Side-chain choices in a minibinder against a Bacillales adhesin

The site on this adhesin from Bacillales poses a mixed chemical problem. Its strands offer backbone hydrogen bonds, nonpolar side chains lie between a helix and the sheet, and a nearby loop is rich in acids and glycine. A binder must displace water from all three surfaces with a single fold. Here that binder is a 68-residue miniprotein. All structures and binding effects described below are computed predictions, not measurements.

Target sequence: MIITDQAKSYIEKMMKENGEINLRFTFEGIGCCGPNFGVTLSEQQEDDKVEIINGINVSVDKRVVDATENITLDFEGTEEDGGLVFQNNNSCC

Starting binder: SPAVVSFTYKAGSREIAFLVPARLVRRDPRRYRRAFFRFMRRQFPGEIEDDAEIERAFEELLRRVRAQ

Computed backbone of the complex, before any changes:
């Protein structure tokens, strides 16, 4: 997983707003191409894969480790109308 | 903490995670809605065929803001 400097800056701003210092990749069920994941500001869970990526504390639900290991987390737009963006390598659908 | 709402939207080969200050949405929902629509159209050109899909996504985001 790669986190760009633009994504880092946005995430840090939202962490400051929220009072949370951890970015978590959540399990959102099984989709047509395998596990679906979400992204939220919440504390790590006991069995998560944990690491620091570009200075961001990241925890990943073990069920979505493979789905998230090769993504690039970037940011597009402005603070008012932007979001974190990443590609799904959606070859199976 | 409830100060930032998370919402994830996925279509085609692209996924968006919104981490949005709840107060930004509550302060002026109509202004935020216009920004949200503009962003969604920019991210999914030709993949979202009508505004009804974007409207449903925005209503889900609002529901999460209001659940705080």
């Amino acid at each position: 997983m790669i986190i760009t400097d633009q994504a880092k800056s946005y995430i840090e701003k939202m962490m400051k707003e929220n009072g949370e210092i951890n970015l978590r990749f959540t399990f959102e069920g099984i989709g047509c191409c395998g596990p679906n994941f979400g992204v939220t500001l919440s504390e790590q869970q006991e069995d998560d894969k944990v690491e620091i990526i570009n200075g961001i504390n990241v925890s990943v639900d073990k069920r979505v480790v493979d789905a998230t290991e090769n993504i690039t987390l970037d940011f597009e737009g402005t603070e008012e109308d932007g979001g974190l963006v990443f590609q799904n390598n959606n070859s199976c659908c | 903490s409830p100060a930032v709402v998370s919402f994830t939207y996925k279509a085609g080969s692209r996924e968006i995670a919104f981490l949005v200050p709840a107060r930004l949405v509550r302060r002026d929902p109509r202004r935020y809605r216009r920004a949200f629509f503009r962003f969604m159209r920019r991210q999914f050109p030709g993949e979202i065929e009508d505004d009804a899909e974007i409207e449903r996504a925005f209503e889900e985001l609002l529901r999460r803001v209001r659940a705080q």

In the starting model, the binder's second strand pairs with the backbone of target L84 and F86, its first strand lies by target T40 and L41, and its second helix faces the acidic loop. Each trial alters the working design, meaning the best variant so far, and is compared with it.

Trial 1 is R38N, under which predicted binding is worse. Binder R38, in the second helix, forms a salt bridge with target D81, whereas the shorter, neutral asparagine hardly reaches that residue. The lost charge pair is the likely cost, and the change is dropped.

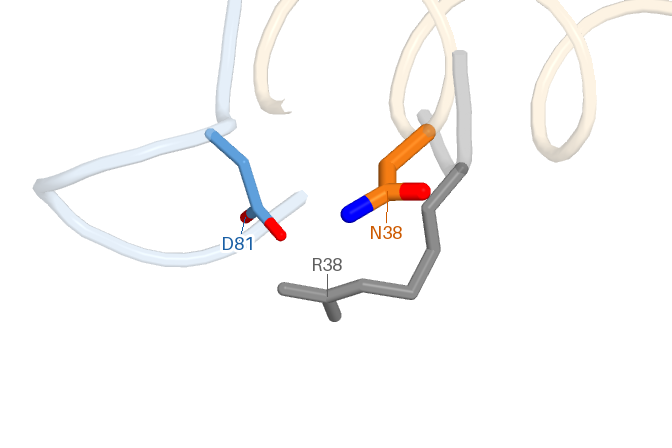
R38N beside target D81, with the old side chain in gray, the new one in orange and target residues in blue. These views use one predicted model apiece and draw its polar contacts as dashes; a bond that most other predictions lack is treated as absent in the text.

Trial 2 is S1A+L19F, and its computed binding outlook is negative. Binder L19, in the second strand, rests against target M14, L41 and L84. Phenylalanine adds packing with target Y10, L23, V39 and T40, but binder P21 comes off target M14. The ring may crowd its surroundings, although S1A, which removes a faint touch on target N18, could share the blame. Neither is kept.

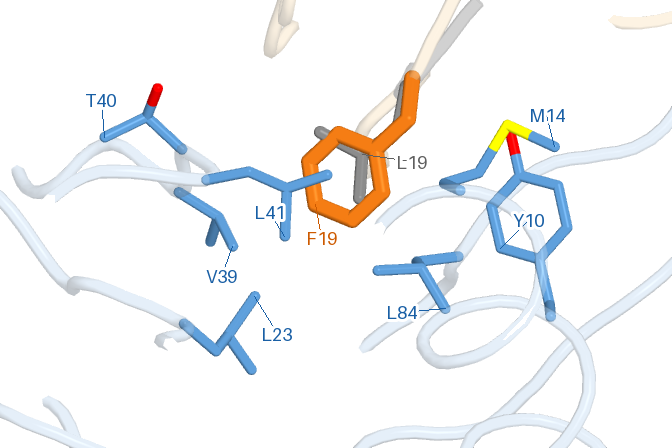
L19F among target Y10, M14, L23, V39, T40, L41 and L84.

Trial 3 is V4N, and the variant's predicted affinity decreases. In the first strand, binder V4 lies against target E17, N18 and L41, with its backbone hydrogen bonded to N18. Asparagine bonds instead to target T40 and the L41 backbone. These bonds apparently do not repay the lost fit against the target helix, so valine stays.

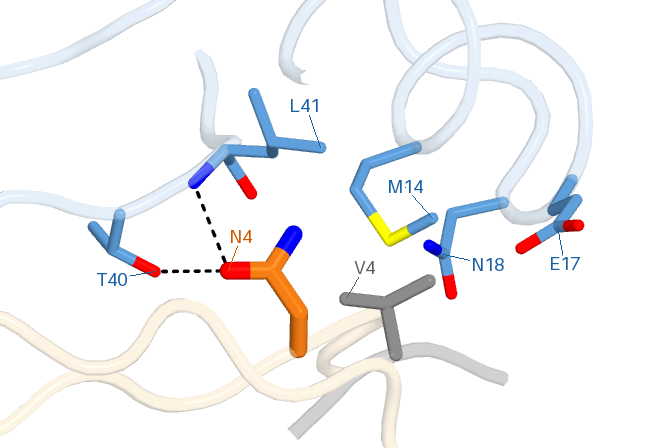
V4N with target M14, E17, N18, T40 and L41.

Trial 4 is I16V, and this binder is predicted to stick far better than the working design. Binder I16, in the second strand, presses on target V85, while valine only brushes target L84, V85 and F86. Elsewhere, binder V4 gains target M14, and binder T8 gains packing with target G38 and a hydrogen bond to the V39 backbone, though binder R14 loses its salt bridge to target E76. Removing one carbon may let the neighbouring strand settle closer. I16V is carried forward.

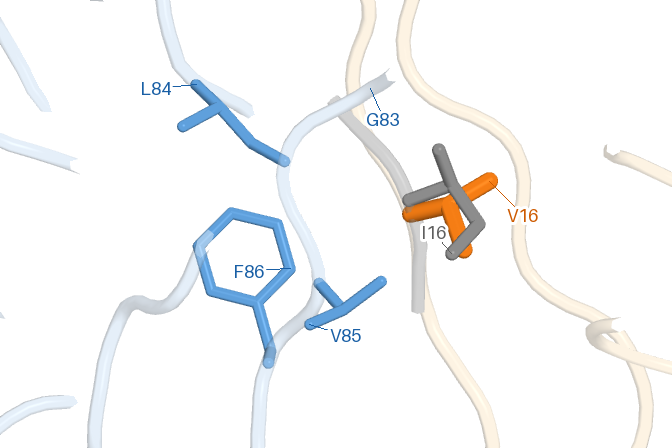
I16V with target G83, L84, V85 and F86.

Trial 5 applies L24K, and modelled binding should persist about unchanged. In the first helix, binder L24 leans on target E80, whereas lysine just grazes target E79. The added charge finds no salt bridge, and gains and losses elsewhere seem to cancel. The working design keeps leucine.

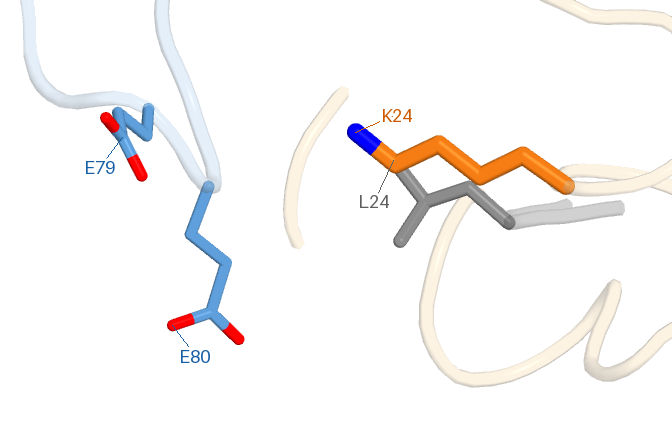
L24K near target E79 and E80.

Trial 6 is V4Q, whose predicted affinity sinks far below that of the working design. Glutamine hydrogen bonds to the backbone of target L41 but gives up valine's packing with target M14 and E17 and its backbone bond to N18. Binder T8 also leaves target G38 and V39, suggesting that the longer polar side chain unseats the first strand. The change is dropped.

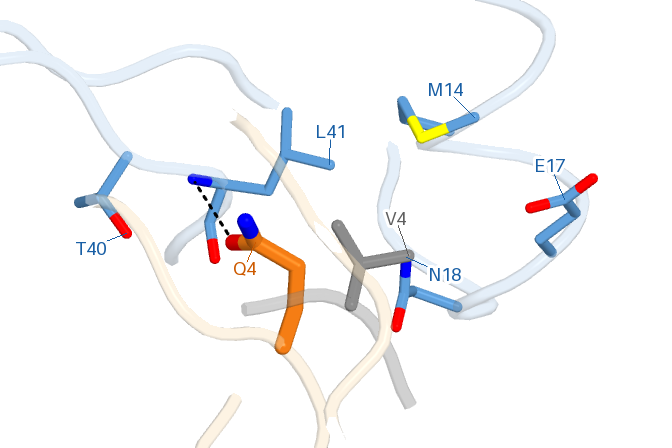
V4Q with target M14, E17, N18, T40 and L41.

Trial 7 is Y32H, under which computed binding is essentially unaffected. Binder Y32, in the second helix, only skims target E80, and histidine makes no lasting contact. There is probably little to lose here, and tyrosine stays.

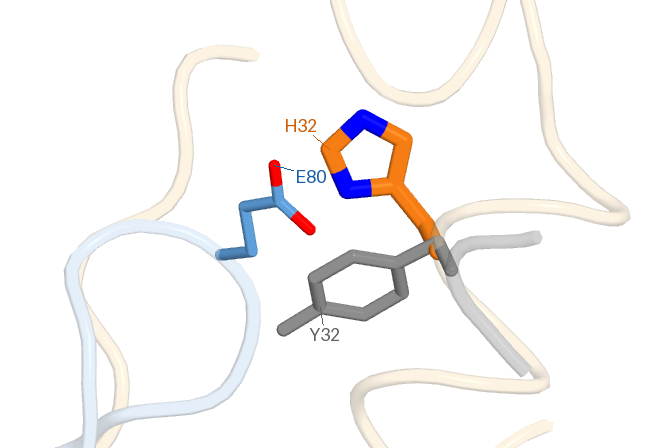
Y32H near target E80.

Trial 8 is V16F, and the predicted outlook for binding is strongly negative. Phenylalanine sits firmly on target V85, which valine scarcely meets. However, binder V4 loses its hold on target E17 and its backbone bond to N18, and binder S6 loses its hydrogen bond to target T40. Bulk here seems to gain local contact at the first strand's expense. Valine remains.

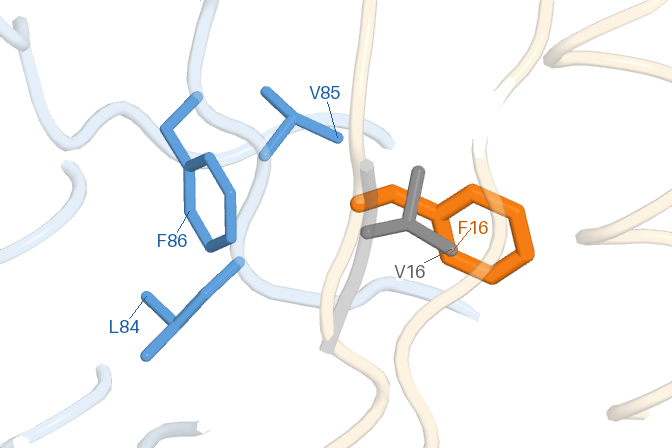
V16F with target L84, V85 and F86.

Trial 9 is V4Q+R42H, and modelled affinity decreases sharply. Binder Q4 again abandons target M14 and E17, now bonding to target T40 and the L41 backbone. In the second helix, binder R42 lightly touches target E76 and G77, and histidine retains only the touch on E76. Since V4Q alone fares far worse, it could account for this result, leaving the effect of R42H unknown. Both are dropped.

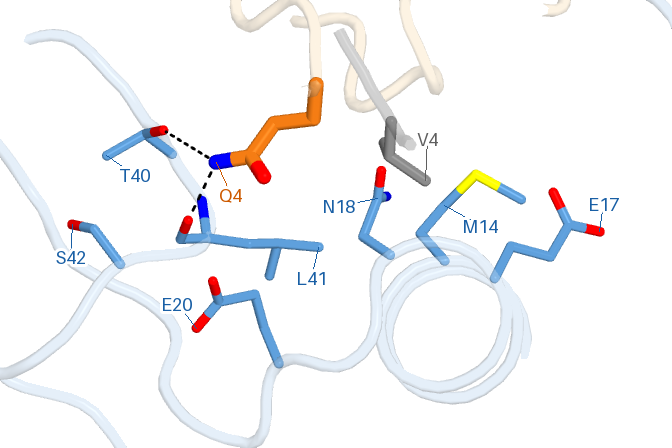
V4Q with target M14, E17, N18, E20, T40, L41 and S42.

Trial 10 is V16M+L24R, and this binder is expected to hold far less well than the working design. Methionine fills out against target G83 and V85, while binder position 24 trades packing with target E80 for a salt bridge to target E17. Binder V4 loses target M14, E17 and its backbone bond to N18. The resemblance to V16F points to bulk at position 16, but the two changes are not separated. Neither is kept.

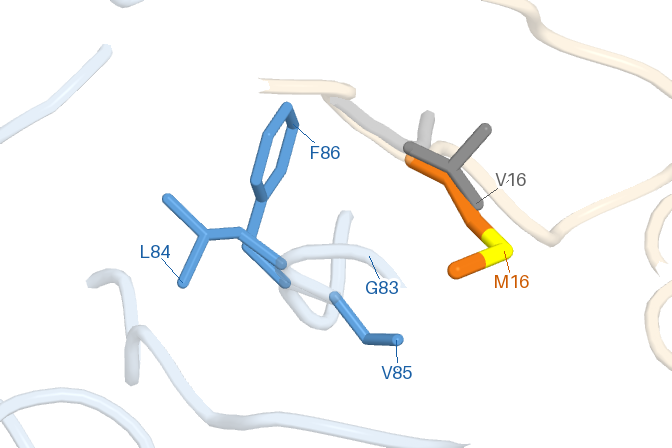
V16M with target G83, L84, V85 and F86.

Trial 11 applies P2E+V4K, and predicted binding weakens greatly. Binder K4 forms a salt bridge with target E20 and lies against L41, but loses valine's contacts with target M14, E17 and N18. Binder position 2, in the opening loop, moves its faint contact from target N18 to the like-charged E20. The new salt bridge evidently does not offset the pair's costs, and both changes are dropped.

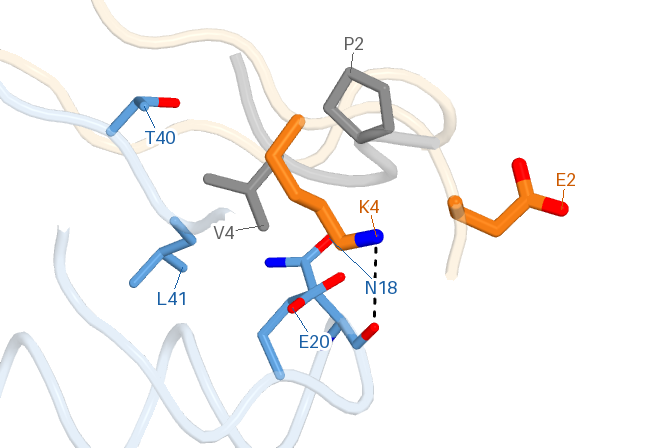
P2E+V4K, with the old binder laid onto the new pose, beside target N18, E20, T40 and L41.

Trial 12 is V16P+F39V, whose computed affinity falls far below that of the working design. The binder cannot be placed reliably, so there are no new contacts to interpret. Proline lacks a backbone NH and often disrupts strands, making it a plausible but unproven cause. The working design stands.

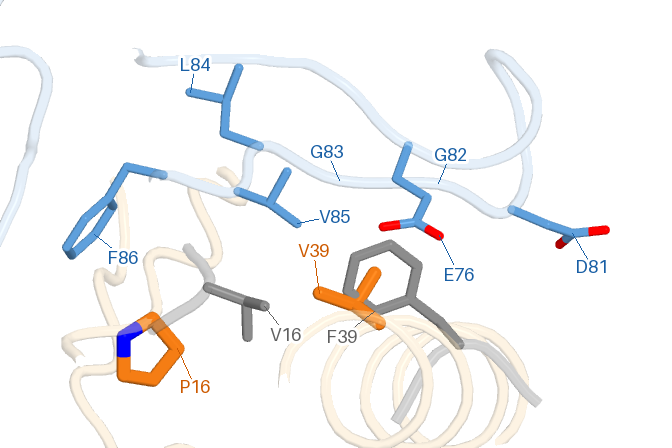
V16P+F39V with target E76, D81 and G82 through F86.

Trial 13 is F39V alone, under which predicted binding is worse. In the second helix, binder F39 covers target E76, G82 and G83. Valine no longer packs against G83, and binder V4 and T8 lose contacts too. Glycines leave backbone exposed, which a flat ring probably covers better. The milder loss suggests that proline adds harm of its own in trial 12. Phenylalanine stays.

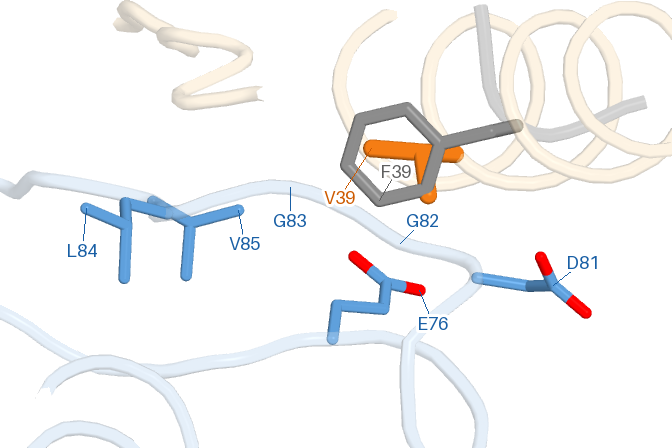
F39V with target E76, D81, G82, G83, L84 and V85.

Trial 14 is K10R+E15Q, and the computed binding outlook is positive. In the first strand, binder K10 hydrogen bonds to target N36, whereas arginine lies along N36 and bonds to the backbone of target F37. In the second strand, binder Q15 keeps glutamate's packing with target F37 and F86 and its backbone pairing with F86, and adds its own bond to the F37 backbone. An amide can donate a hydrogen bond where a carboxylate cannot, and shedding negative charge may suit this acidic target. Neither change can be credited alone, and both are carried forward.

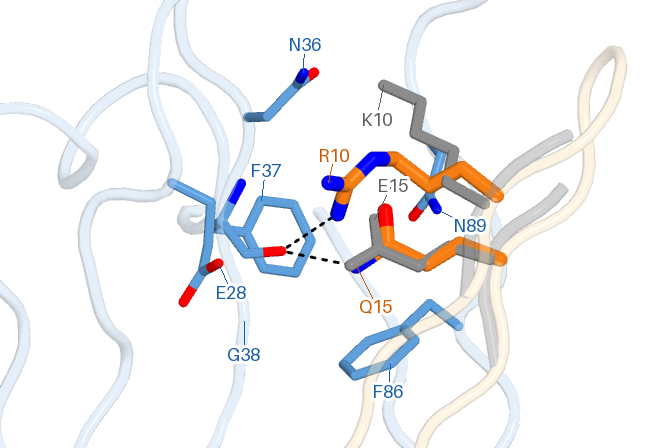
K10R+E15Q with target E28, N36, F37, G38, F86 and N89.

Trial 15 is F18M+P45G, and predicted affinity increases. Binder F18, in the second strand, has only glancing contact with target Y10, G82 and G83, as methionine does with Y10 and G82. Binder position 45, in the second helix, has no lasting target contact in either form. Elsewhere, binder S6 bonds to the target V39 backbone, binder L19 reaches target I11, and binder A35 meets target E80. The binder may settle differently, but contacts at the changed positions do not explain the gain. Both changes are kept.

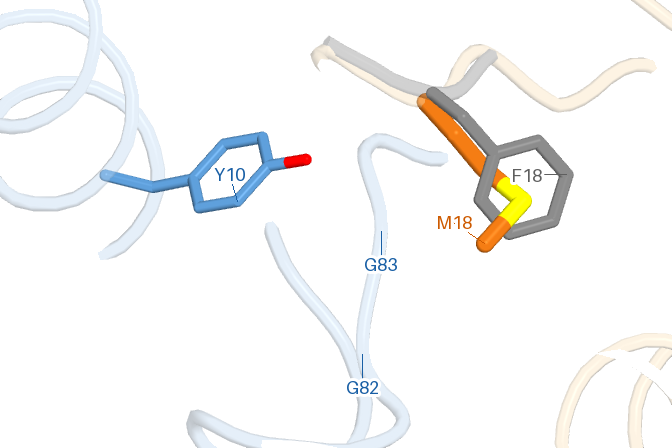
F18M with target Y10, G82 and G83.

Trial 16 is G12V, and this binder is predicted to stick less well than the working design. Binder G12, in the loop between the strands, grazes target C93, while valine makes a backbone hydrogen bond to target S91. That does not explain the loss; perhaps the turn needs backbone angles that glycine adopts more easily. The change is dropped.

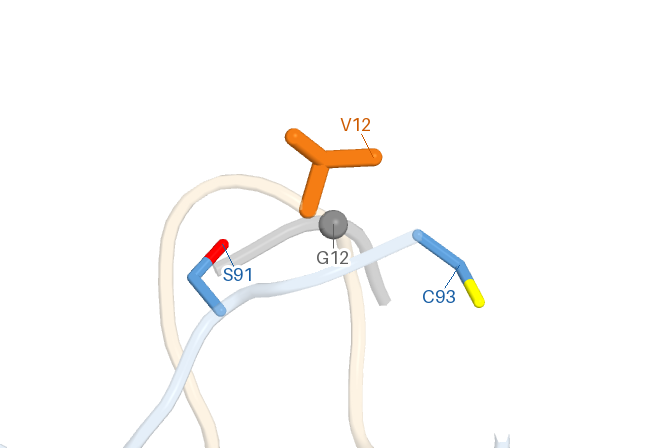
G12V near target S91 and C93.

The best design overall carries K10R+E15Q+I16V+F18M+P45G. It is predicted to bind far better than the start, and its interface is modelled with confidence.

Final binder: SPAVVSFTYRAGSRQVAMLVPARLVRRDPRRYRRAFFRFMRRQFGGEIEDDAEIERAFEELLRRVRAQ

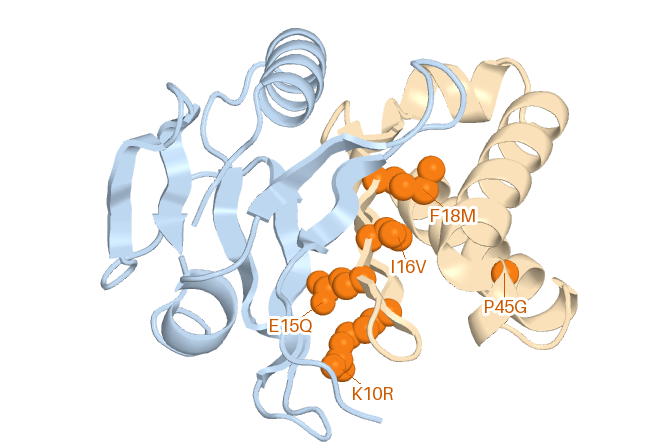
The whole final complex, with the target in pale blue, the binder in pale orange and side chains that differ from the start as orange spheres.

The predictions favor a binder that seats both strands together. Binder Q15 and A17 pair with the backbone of target F86 and L84, while binder S6 and T8 follow target G38 to T40. Binder position 16 does best with a small, strand-forming valine, and position 4 with a compact nonpolar valine against the target helix. Leucine at binder position 19 fills the patch formed by target Y10, I11, M14, L41 and L84. Binder R10 with Q15, and M18 with G45, are favored as pairs.

At the acidic loop, the predictions favor an aromatic ring at binder position 39 over the target's glycines and arginine at position 38 by target D81. Binder R31 and R42 add modelled salt bridges to that loop, and binder R23 pairs with target E17, while binder positions 24 and 32 tolerate the single changes tried. The predictions argue against polar or charged side chains at binder position 4, bulk or proline at 16, valine in place of glycine at 12 and, less certainly, a ring at 19. They favor preserving the fit of the whole interface over adding contact at any one residue.